# Tuning a minibinder against an autotransporter adhesin

The surface this binder covers is a broad sheet of strands, lined largely with threonine, serine and glycine and bordered by a tyrosine-rich tail. It belongs to a bacterial autotransporter adhesin family protein.

Target sequence: MSKYGFDIINGEEVPQLVITENYEIIGKHLGTVHVEKGTLFIKGELSGTLVIYEGASVVINTGGKQSGTVSVYEGATIQIKGKLSGTSTIHSGAEIIIEENAEMTGTTTNNGLIIIRGVFSGATSGNGEFRVEGNGYIKEPIIRDGVYYYV

Starting binder, 65 residues: ERERIMVFESKNGSRILVVIIIDGKLYDFIYDKDGKLILADVNEYDESDNPDEEQFQDFLDNLNL

Backbone model:
Amino acid sequence: MSKYGFDIINGEEVPQLVITENYEIIGKHLGTVHVEKGTLFIKGELSGTLVIYEGASVVINTGGKQSGTVSVYEGATIQIKGKLSGTSTIHSGAEIIIEENAEMTGTTTNNGLIIIRGVFSGATSGNGEFRVEGNGYIKEPIIRDGVYYYV
Amino acid sequence: ERERIMVFESKNGSRILVVIIIDGKLYDFIYDKDGKLILADVNEYDESDNPDEEQFQDFLDNLNL
């Protein structure tokens, strides 16, 4: 039974997934995933909303991908070895690590910490820290007549 | 297949965010109060996702431009 409700997938109500222990997404998962406890490993593809609560963590493995909306709450962490794309919110006390050769793209509200050893791209807001390490970089927007174009 | 268009106004009324989701892309357009474009962004996006509108409002209200 769904603690958080349902998604509509192909016209059907599908309970949202709740992770309370170590879990692996190996194939393709459509829909909302809540990570309350333990670590979610994304080895395949997650297409949908990802919400990570205090004390929980996510690892997007090399070759893995998350697409959609992401919320990372205080005390939660995402480690990206593959790709994360979409709209993200990092709350105060939350952390994202973009590893070497990994990519995070999308409109991002950062009120926590994003460590960049790979590539970050997208419009940003918030007062959190972007910490560039090693060969990491933030992709620059194109600025023309005072307008910021991200890609 | 269906376009989704969302419009947000910043708390102080100085900015308008228009979000368009179409064909696996999410477009963000931010305008000032006079209708002048300030920012354009495009993201990969899964149209099956049900985005939390509070995230877009929070992004707009915390914008550092």
């Amino acid at each position: 039974m769904s603690k958080y409700g349902f998604d509509i997938i192909n016209g059907e109500e599908v309970p949202q997934l709740v992770i309370t222990e170590n879990y692996e997404i190996i194939g393709k998962h459509l829909g909302t995933v809540h990570v309350e406890k333990g670590t979610l490993f994304i080895k395949g593809e997650l297409s949908g909303t990802l919400v990570i609560y205090e004390g929980a963590s996510v690892v997007i493995n090399t070759g893995g991908k998350q697409s959609g909306t992401v919320s990372v709450y205080e005390g939660a962490t995402i480690q990206i070895k593959g790709k994360l794309s979409g709209t993200s919110t990092i709350h105060s006390g939350a952390e994202i690590i973009i590893e070497e050769n990994a990519e995070m793209t999308g409109t991002t509200t950062n009120n926590g910490l994003i460590i960049i050893r790979g590539v970050f791209s997208g419009a940003t807001s918030g007062n959190g820290e972007f910490r560039v390490e090693g060969n990491g970089y933030i992709k620059e927007p194109i600025i023309r007549d005072g307008v910021y174009y991200y890609v | 297949e269906r376009e989704r268009i969302m419009v947000f106004e910043s708390k102080n009324g100085s900015r308008i965010l228009v979000v368009i989701i179409i064909d696996g892309k999410l477009y963000d357009f931010i305008y000032d109060k006079d209708g002048k474009l300030i920012l354009a962004d495009v993201n990969e996006y899964d149209e099956s996702d049900n985005p939390d509108e509070e995230q877009f409002q929070d992004f707009l209200d915390n914008l550092n431009l």

The binder pairs its fourth strand with the target's tail and lays a loop and a helix across the sheet. Every structure and binding outcome here comes from computation, and none from experiment. Each design adds mutations to the running best and is compared with it.

## K36R

Does the K36R variant lose predicted affinity for the target?

Prediction: No, affinity is preserved. The binder's Lys36 sits in a loop and only grazes target Asp145. Arginine keeps the positive charge but finds no lasting partner, so this position seems to contribute little. The starting design remains the running best.

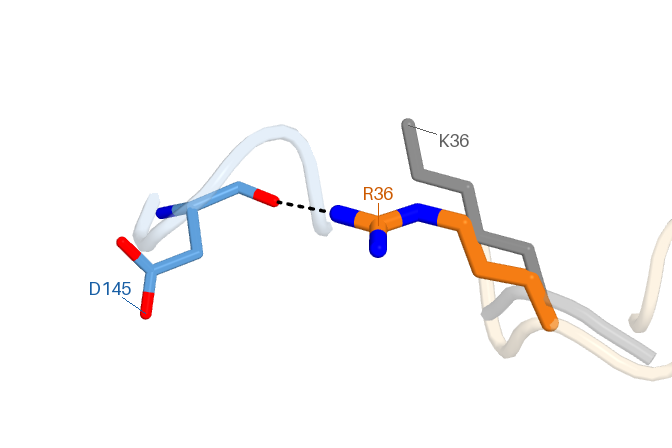
K36R beside target Asp145, with the old side chain gray, the new one orange and target residues blue. Throughout, dashed lines are the polar contacts of just the one model drawn; the text follows the consensus of the predictions, so the two can differ.

## L37V and I38D

Is predicted binding preserved, improved, or reduced following L37V and I38D?

Prediction: Reduced. Valine still rests on target Val147, and aspartate keeps the backbone hydrogen bond to target Tyr148. Farther along the binder's strand, however, Leu39 loses its packing against target Tyr148, and Val42 against target Val151. Aspartate is a poor strand former and may loosen this edge, though the two mutations are not separated. Neither is kept.

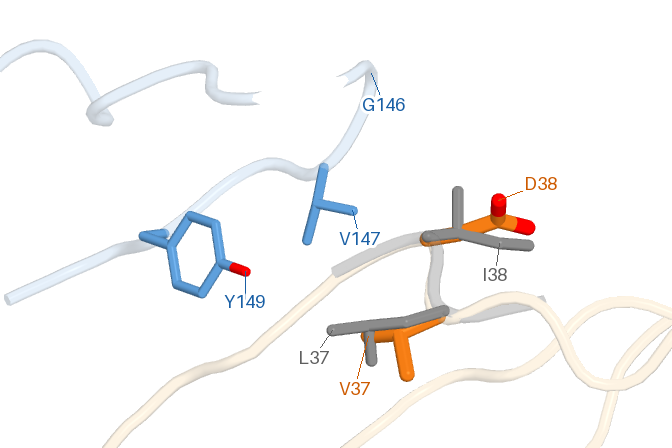
L37V and I38D with target Gly146, Val147 and Tyr149.

## F59W

Is predicted binding diminished in the F59W variant?

Prediction: No, it is essentially undiminished. The binder's helical Phe59 lies against target Thr107, Ala123, Thr124 and Ser125. Tryptophan keeps most of this packing and adds a hydrogen bond to the Ala123 backbone, while binder Asp41 loses its own bond there. The exchange may simply cancel out, and Phe59 stays.

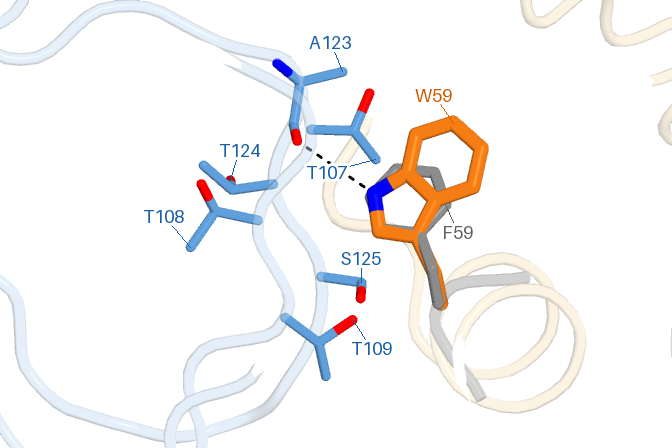
F59W among target Thr107 to Thr109 and Ala123 to Ser125.

## D58N and L63R

Does the D58N/L63R variant lose predicted affinity?

Prediction: Yes, a great deal. The binder's helical Asp58 only brushes target Thr109 and Ser125, while Leu63, just past the helix, leans on Ser125. The variant cannot be placed reliably on the target, so there are no new contacts to explain the drop. Both mutations are discarded.

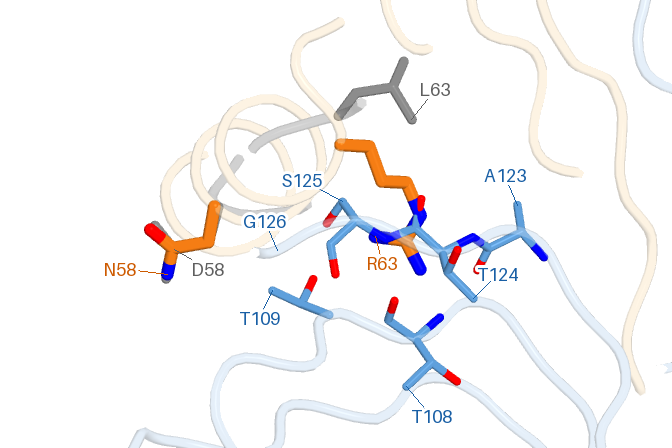
D58N and L63R laid onto the earlier design's pose, near target Thr109, Ser125 and Gly126.

## A40L and Q55R

Is predicted binding preserved, improved, or reduced following A40L and Q55R?

Prediction: Reduced, with no trustworthy binding position. The binder's Ala40 pairs with the backbone of target Tyr148 and Tyr150 and touches Tyr149. Its helical Gln55 hydrogen-bonds to target Ser71, Thr89 and the Val70 backbone. Arginine is longer and its side chain cannot accept hydrogen bonds, which could upset that network, but either mutation may be responsible. Neither carries forward.

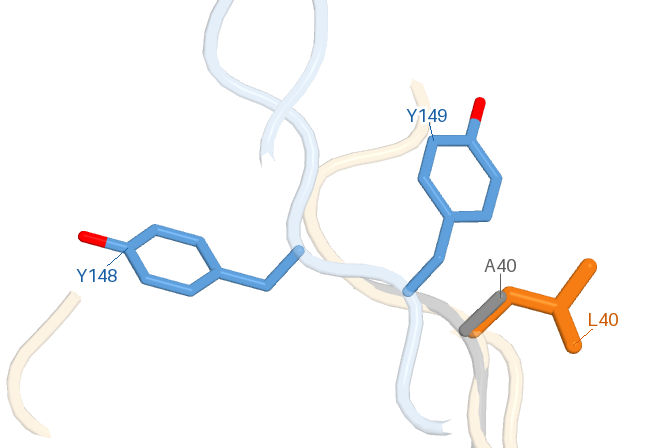
A40L laid onto the earlier design's pose, beside target Tyr148 and Tyr149.

## A40M and V42I

Is predicted binding diminished in the A40M/V42I variant?

Prediction: No, it holds about level. Methionine keeps alanine's strand pairing and its contact with target Tyr149, so position 40 evidently has room for a larger group. At binder position 42, isoleucine trades packing on target Val151 for a backbone bond to target Tyr150. The running best is unchanged.

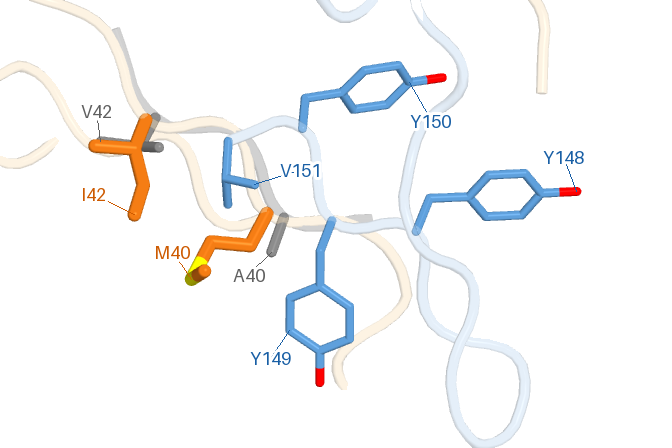
A40M and V42I along target Tyr148 to Val151.

## L26F and I38P

Does the L26F/I38P variant lose predicted affinity?

Prediction: Yes, affinity is lost, and the model settles on no dependable complex. The binder's Leu26, on its third strand, hardly reaches target Thr87, whereas Ile38 pairs with the backbone of target Tyr148. Proline lacks a backbone NH and fits strands badly, making it the likelier but unproven cause. Both mutations are dropped.

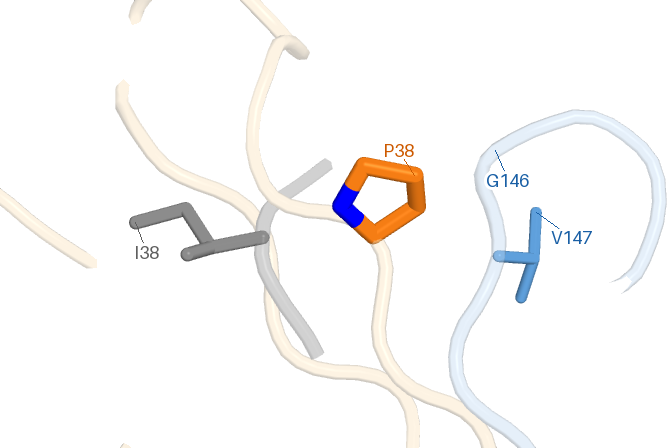
I38P near target Gly146 and Val147.

## N50K and L63F

Is predicted binding preserved, improved, or reduced following N50K and L63F?

Prediction: Improved. The binder's loop residue Asn50 merely skims target Thr49. Lysine forms a salt bridge with target Asp7, and its backbone hydrogen-bonds to Thr49. Phe63 touches target Ser125 more lightly than leucine does. The new charge pair is a plausible explanation, although the mutations arrive together. This design becomes the running best.

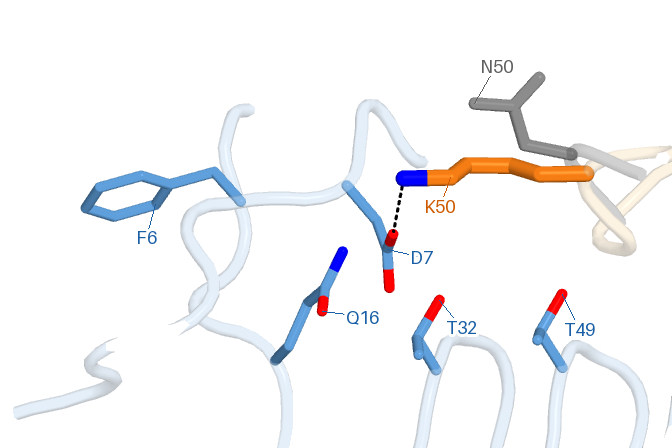
N50K with target Phe6, Asp7, Gln16, Thr32 and Thr49.

## D49S and N62D

Is predicted binding diminished in the D49S/N62D variant?

Prediction: Yes, diminished. The binder's loop residue Asp49 sits over target Gly48 and Gly68 and hydrogen-bonds to Thr49 and Thr69. The shorter serine keeps only the Gly48 contact. In the binder's helix, Asp62 loses the backbone bond that asparagine makes to target Gly126. Either loss could matter, and neither mutation is kept.

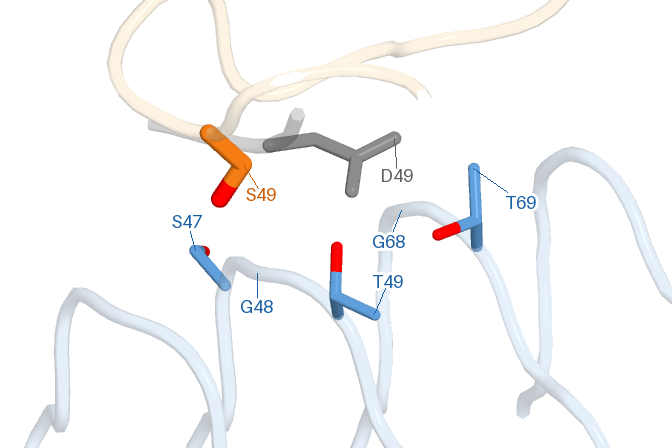
D49S near target Ser47, Gly48, Thr49, Gly68 and Thr69.

## D46N

Does the D46N variant lose predicted affinity?

Prediction: No, it gains affinity. The binder's loop residue Asp46 rests on target Ser47 and hydrogen-bonds to it. Asparagine keeps the packing but bonds to the backbone of target Ser67 instead. An amide can donate hydrogen bonds as well as accept them, and costs less to bury than a charge, which may suit this neutral patch. D46N joins the running best.

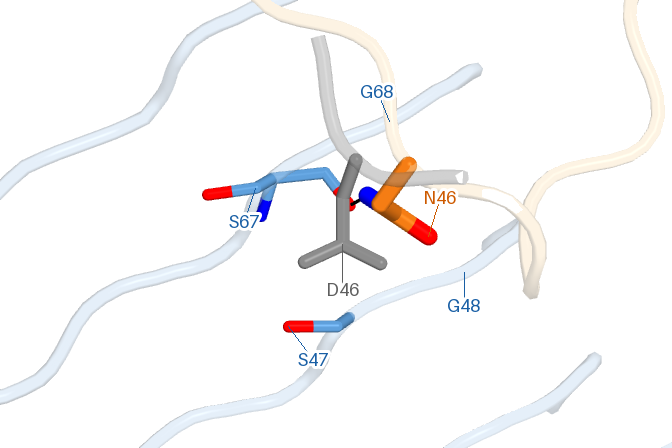
D46N with target Ser47, Gly48, Ser67 and Gly68.

## L26R and F56Y

Is predicted binding preserved, improved, or reduced following L26R and F56Y?

Prediction: Reduced. Arginine reaches and hydrogen-bonds to target Thr87, which leucine scarcely touches. In the binder's helix, Tyr56 loses phenylalanine's light contact with that threonine, and neighboring Gln55 loses its bond to target Val70. The new hydrogen bond apparently cannot offset the other changes, and the pair is set aside.

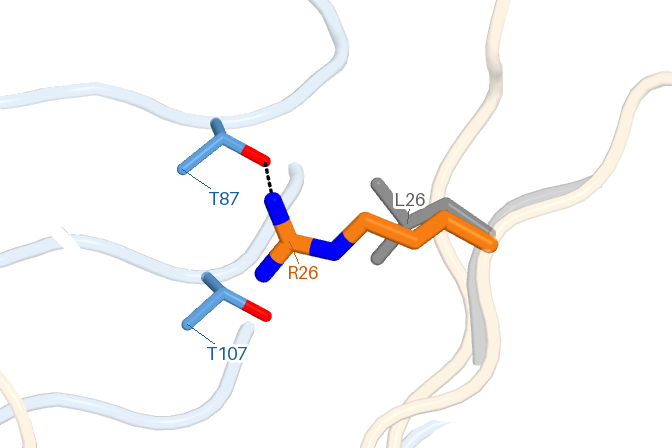
L26R near target Thr87 and Thr107.

## E44L and Q55S

Is predicted binding diminished in the E44L/Q55S variant?

Prediction: Yes, sharply. The binder's Glu44, ending the fourth strand, only grazes target Lys65, Ser85 and Gly86, and leucine makes no stable contact. Ser55 gives up glutamine's hydrogen bonds to target Val70, Ser71 and Thr89. Both designs that replace Gln55 fare worse, suggesting that its reach and amide matter, though each carries a second mutation. The running best stands.

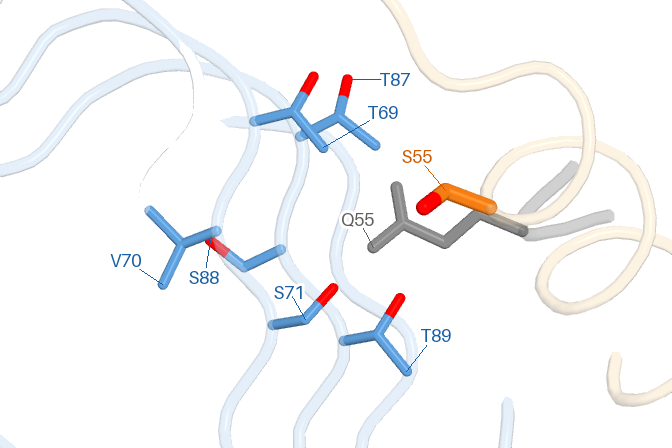
Q55S near target Val70, Ser71, Thr87 and Thr89.

## D49Y

Does the D49Y variant lose predicted affinity?

Prediction: Yes, heavily. Tyrosine lies against target Ser47, Gly48 and Thr49 and bonds to the Thr49 backbone, but gives up aspartate's contacts with Gly68 and Thr69. Binder Asn43 also loses its bonds to target Thr107. Taken with the serine variant, this suggests that the site favors a compact carboxylate bridging two threonines. Asp49 stays.

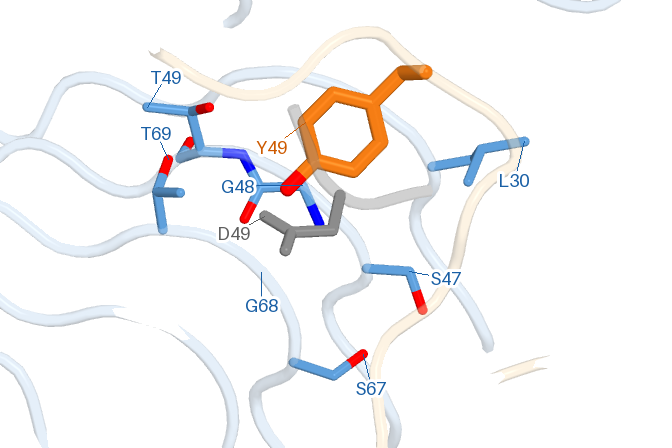
D49Y, with the old binder laid onto the new pose, near target Ser47, Gly48, Thr49 and Thr69.

## L37A and L65I

Is predicted binding preserved, improved, or reduced following L37A and L65I?

Prediction: Preserved. Like the leucines they replace, the binder's Ala37 touches target Val147 and its terminal Ile65 touches target Tyr148. These loop positions seem undemanding about the shape of a nonpolar group. Neither mutation is adopted.

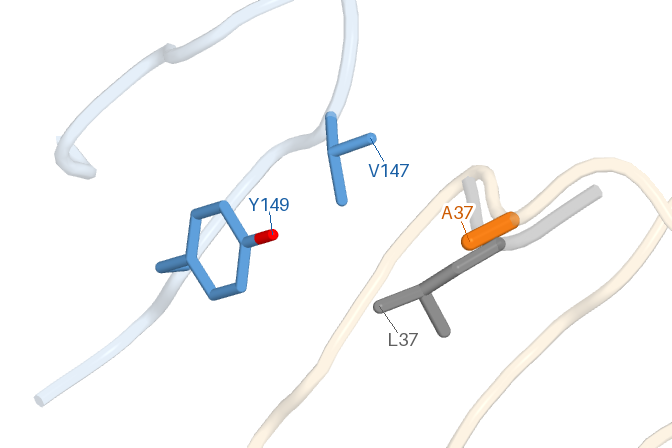
L37A beside target Val147 and Tyr149.

## D41F and S48T

Is predicted binding diminished in the D41F/S48T variant?

Prediction: Yes, diminished. The binder's strand residue Asp41 hydrogen-bonds to target Thr107 and the Ala123 backbone. Phenylalanine lies against target Gly106 and Tyr150 but makes neither bond, and binder Asn43 loses its bonds to Thr107. In the binder's loop, Thr48 keeps serine's contact with target Leu30 and adds a bond to the target's Ser47 backbone. The ring is the likelier cause, and both mutations are dropped.

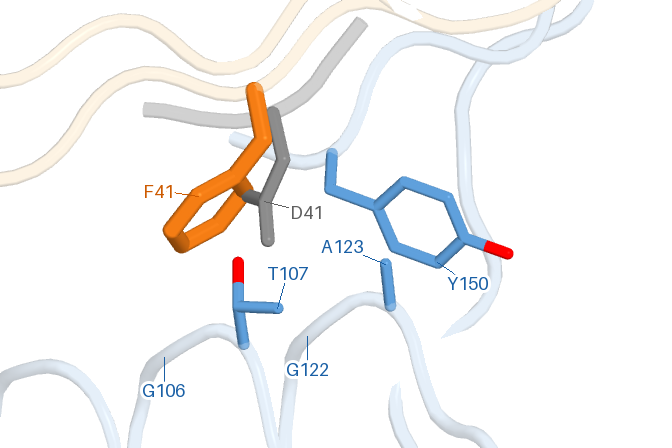
D41F among target Gly106, Thr107, Gly122, Ala123 and Tyr150.

## D28S and K50L

Does the D28S/K50L variant lose predicted affinity?

Prediction: Yes, by a wide margin. On the binder's third strand, Ser28 loses aspartate's hydrogen bond to target Thr107. Leu50 loses lysine's salt bridge with target Asp7 and its bonds to Phe6 and Thr49. Two polar anchors disappear at once, so their shares of the drop are unknown. Asp28 and Lys50 remain.

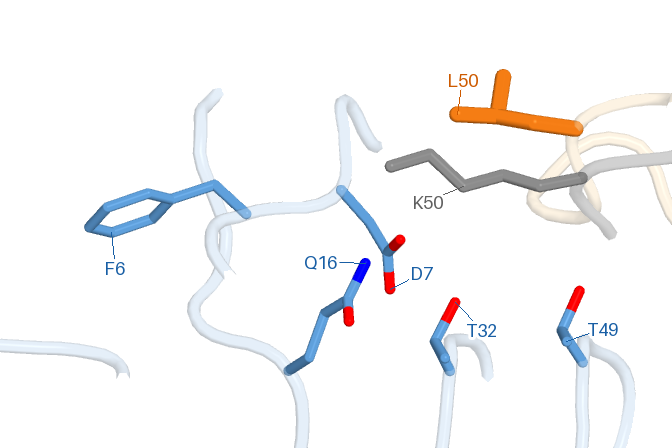
K50L near target Phe6, Asp7 and Thr49.

## A40V and D41Q

Is predicted binding preserved, improved, or reduced following A40V and D41Q?

Prediction: Improved. Valine, a good strand former, keeps alanine's contacts with the target's tyrosines. Glutamine gives up aspartate's bond to target Thr107 but keeps the one to Ala123 and nestles against Gly106, Thr107 and Tyr150. Binder Val42 regains a backbone bond to target Tyr150. Firmer strand pairing may explain the gain, though neither mutation can claim it alone. Both enter the running best.

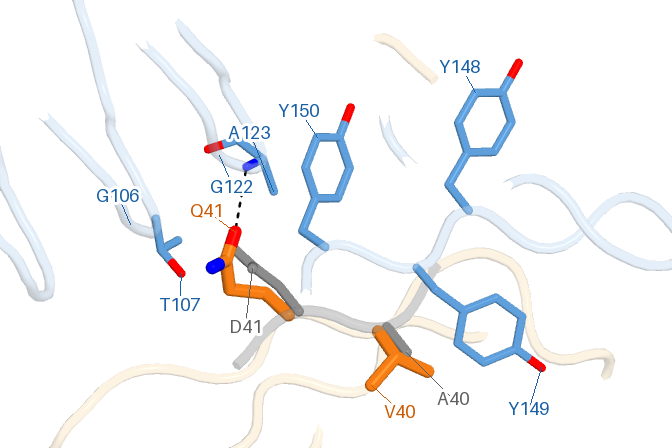
A40V and D41Q with target Gly106, Thr107, Ala123 and Tyr148 to Tyr150.

## Q41F

Is predicted binding diminished in the Q41F variant?

Prediction: Yes, greatly. Phenylalanine contacts target Thr105, Gly106, Gly122 and Tyr150, but loses glutamine's bond to Ala123. As with D41F, binder Asn43 loses its bonds to target Thr107. This single mutation strengthens the inference that a ring here disrupts the surrounding polar network. Gln41 stays.

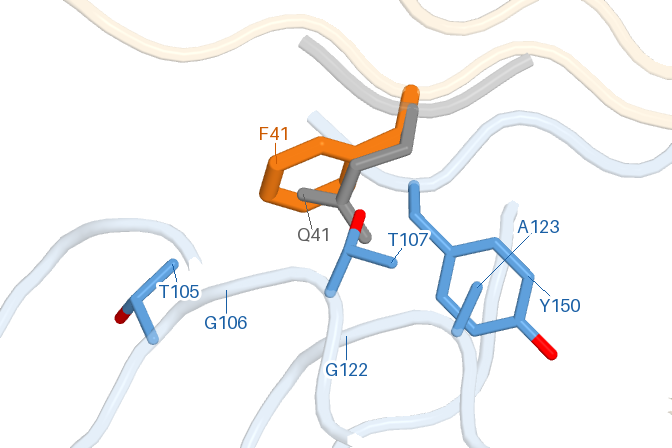
Q41F among target Thr105, Gly106, Thr107, Gly122, Ala123 and Tyr150.

## What this target wants from a binder

The overall best design carries A40V, D41Q, D46N, N50K and L63F. It is predicted to bind far better than the start, with a confidently modelled interface.

Final sequence: ERERIMVFESKNGSRILVVIIIDGKLYDFIYDKDGKLILVQVNEYNESDKPDEEQFQDFLDNFNL

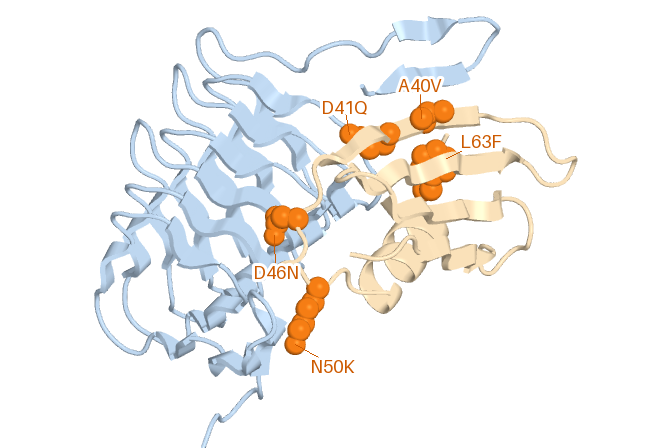
The final complex, with the target pale blue, the binder pale orange and side chains that differ from the start as orange spheres.

The predictions favor an unbroken strand at binder positions 38 to 42, paired with target Tyr148 and Tyr150. The best design fills it with nonpolar side chains except at 41, where glutamine bonds to target Ala123. Binder Asp28 and Asn43 hold the nearby target Thr107.

Across the sheet, they favor well-matched polar groups on the binder: a neutral amide at 46 for target Ser67, aspartate at 49 for target Thr49 and Thr69, lysine at 50 for target Asp7, and glutamine at 55 for target Val70, Ser71 and Thr89. An aromatic ring at binder position 59 suits the patch between target Thr107 and Ser125, while positions 36, 37 and 65 tolerate the modest changes tried.

The clearest things to avoid are aromatic rings at binder positions 41 and 49. With less certainty, since the mutations come in pairs, the predictions also disfavor proline or aspartate at 38, shortening the polar anchors to serine, and combining D58N with L63R.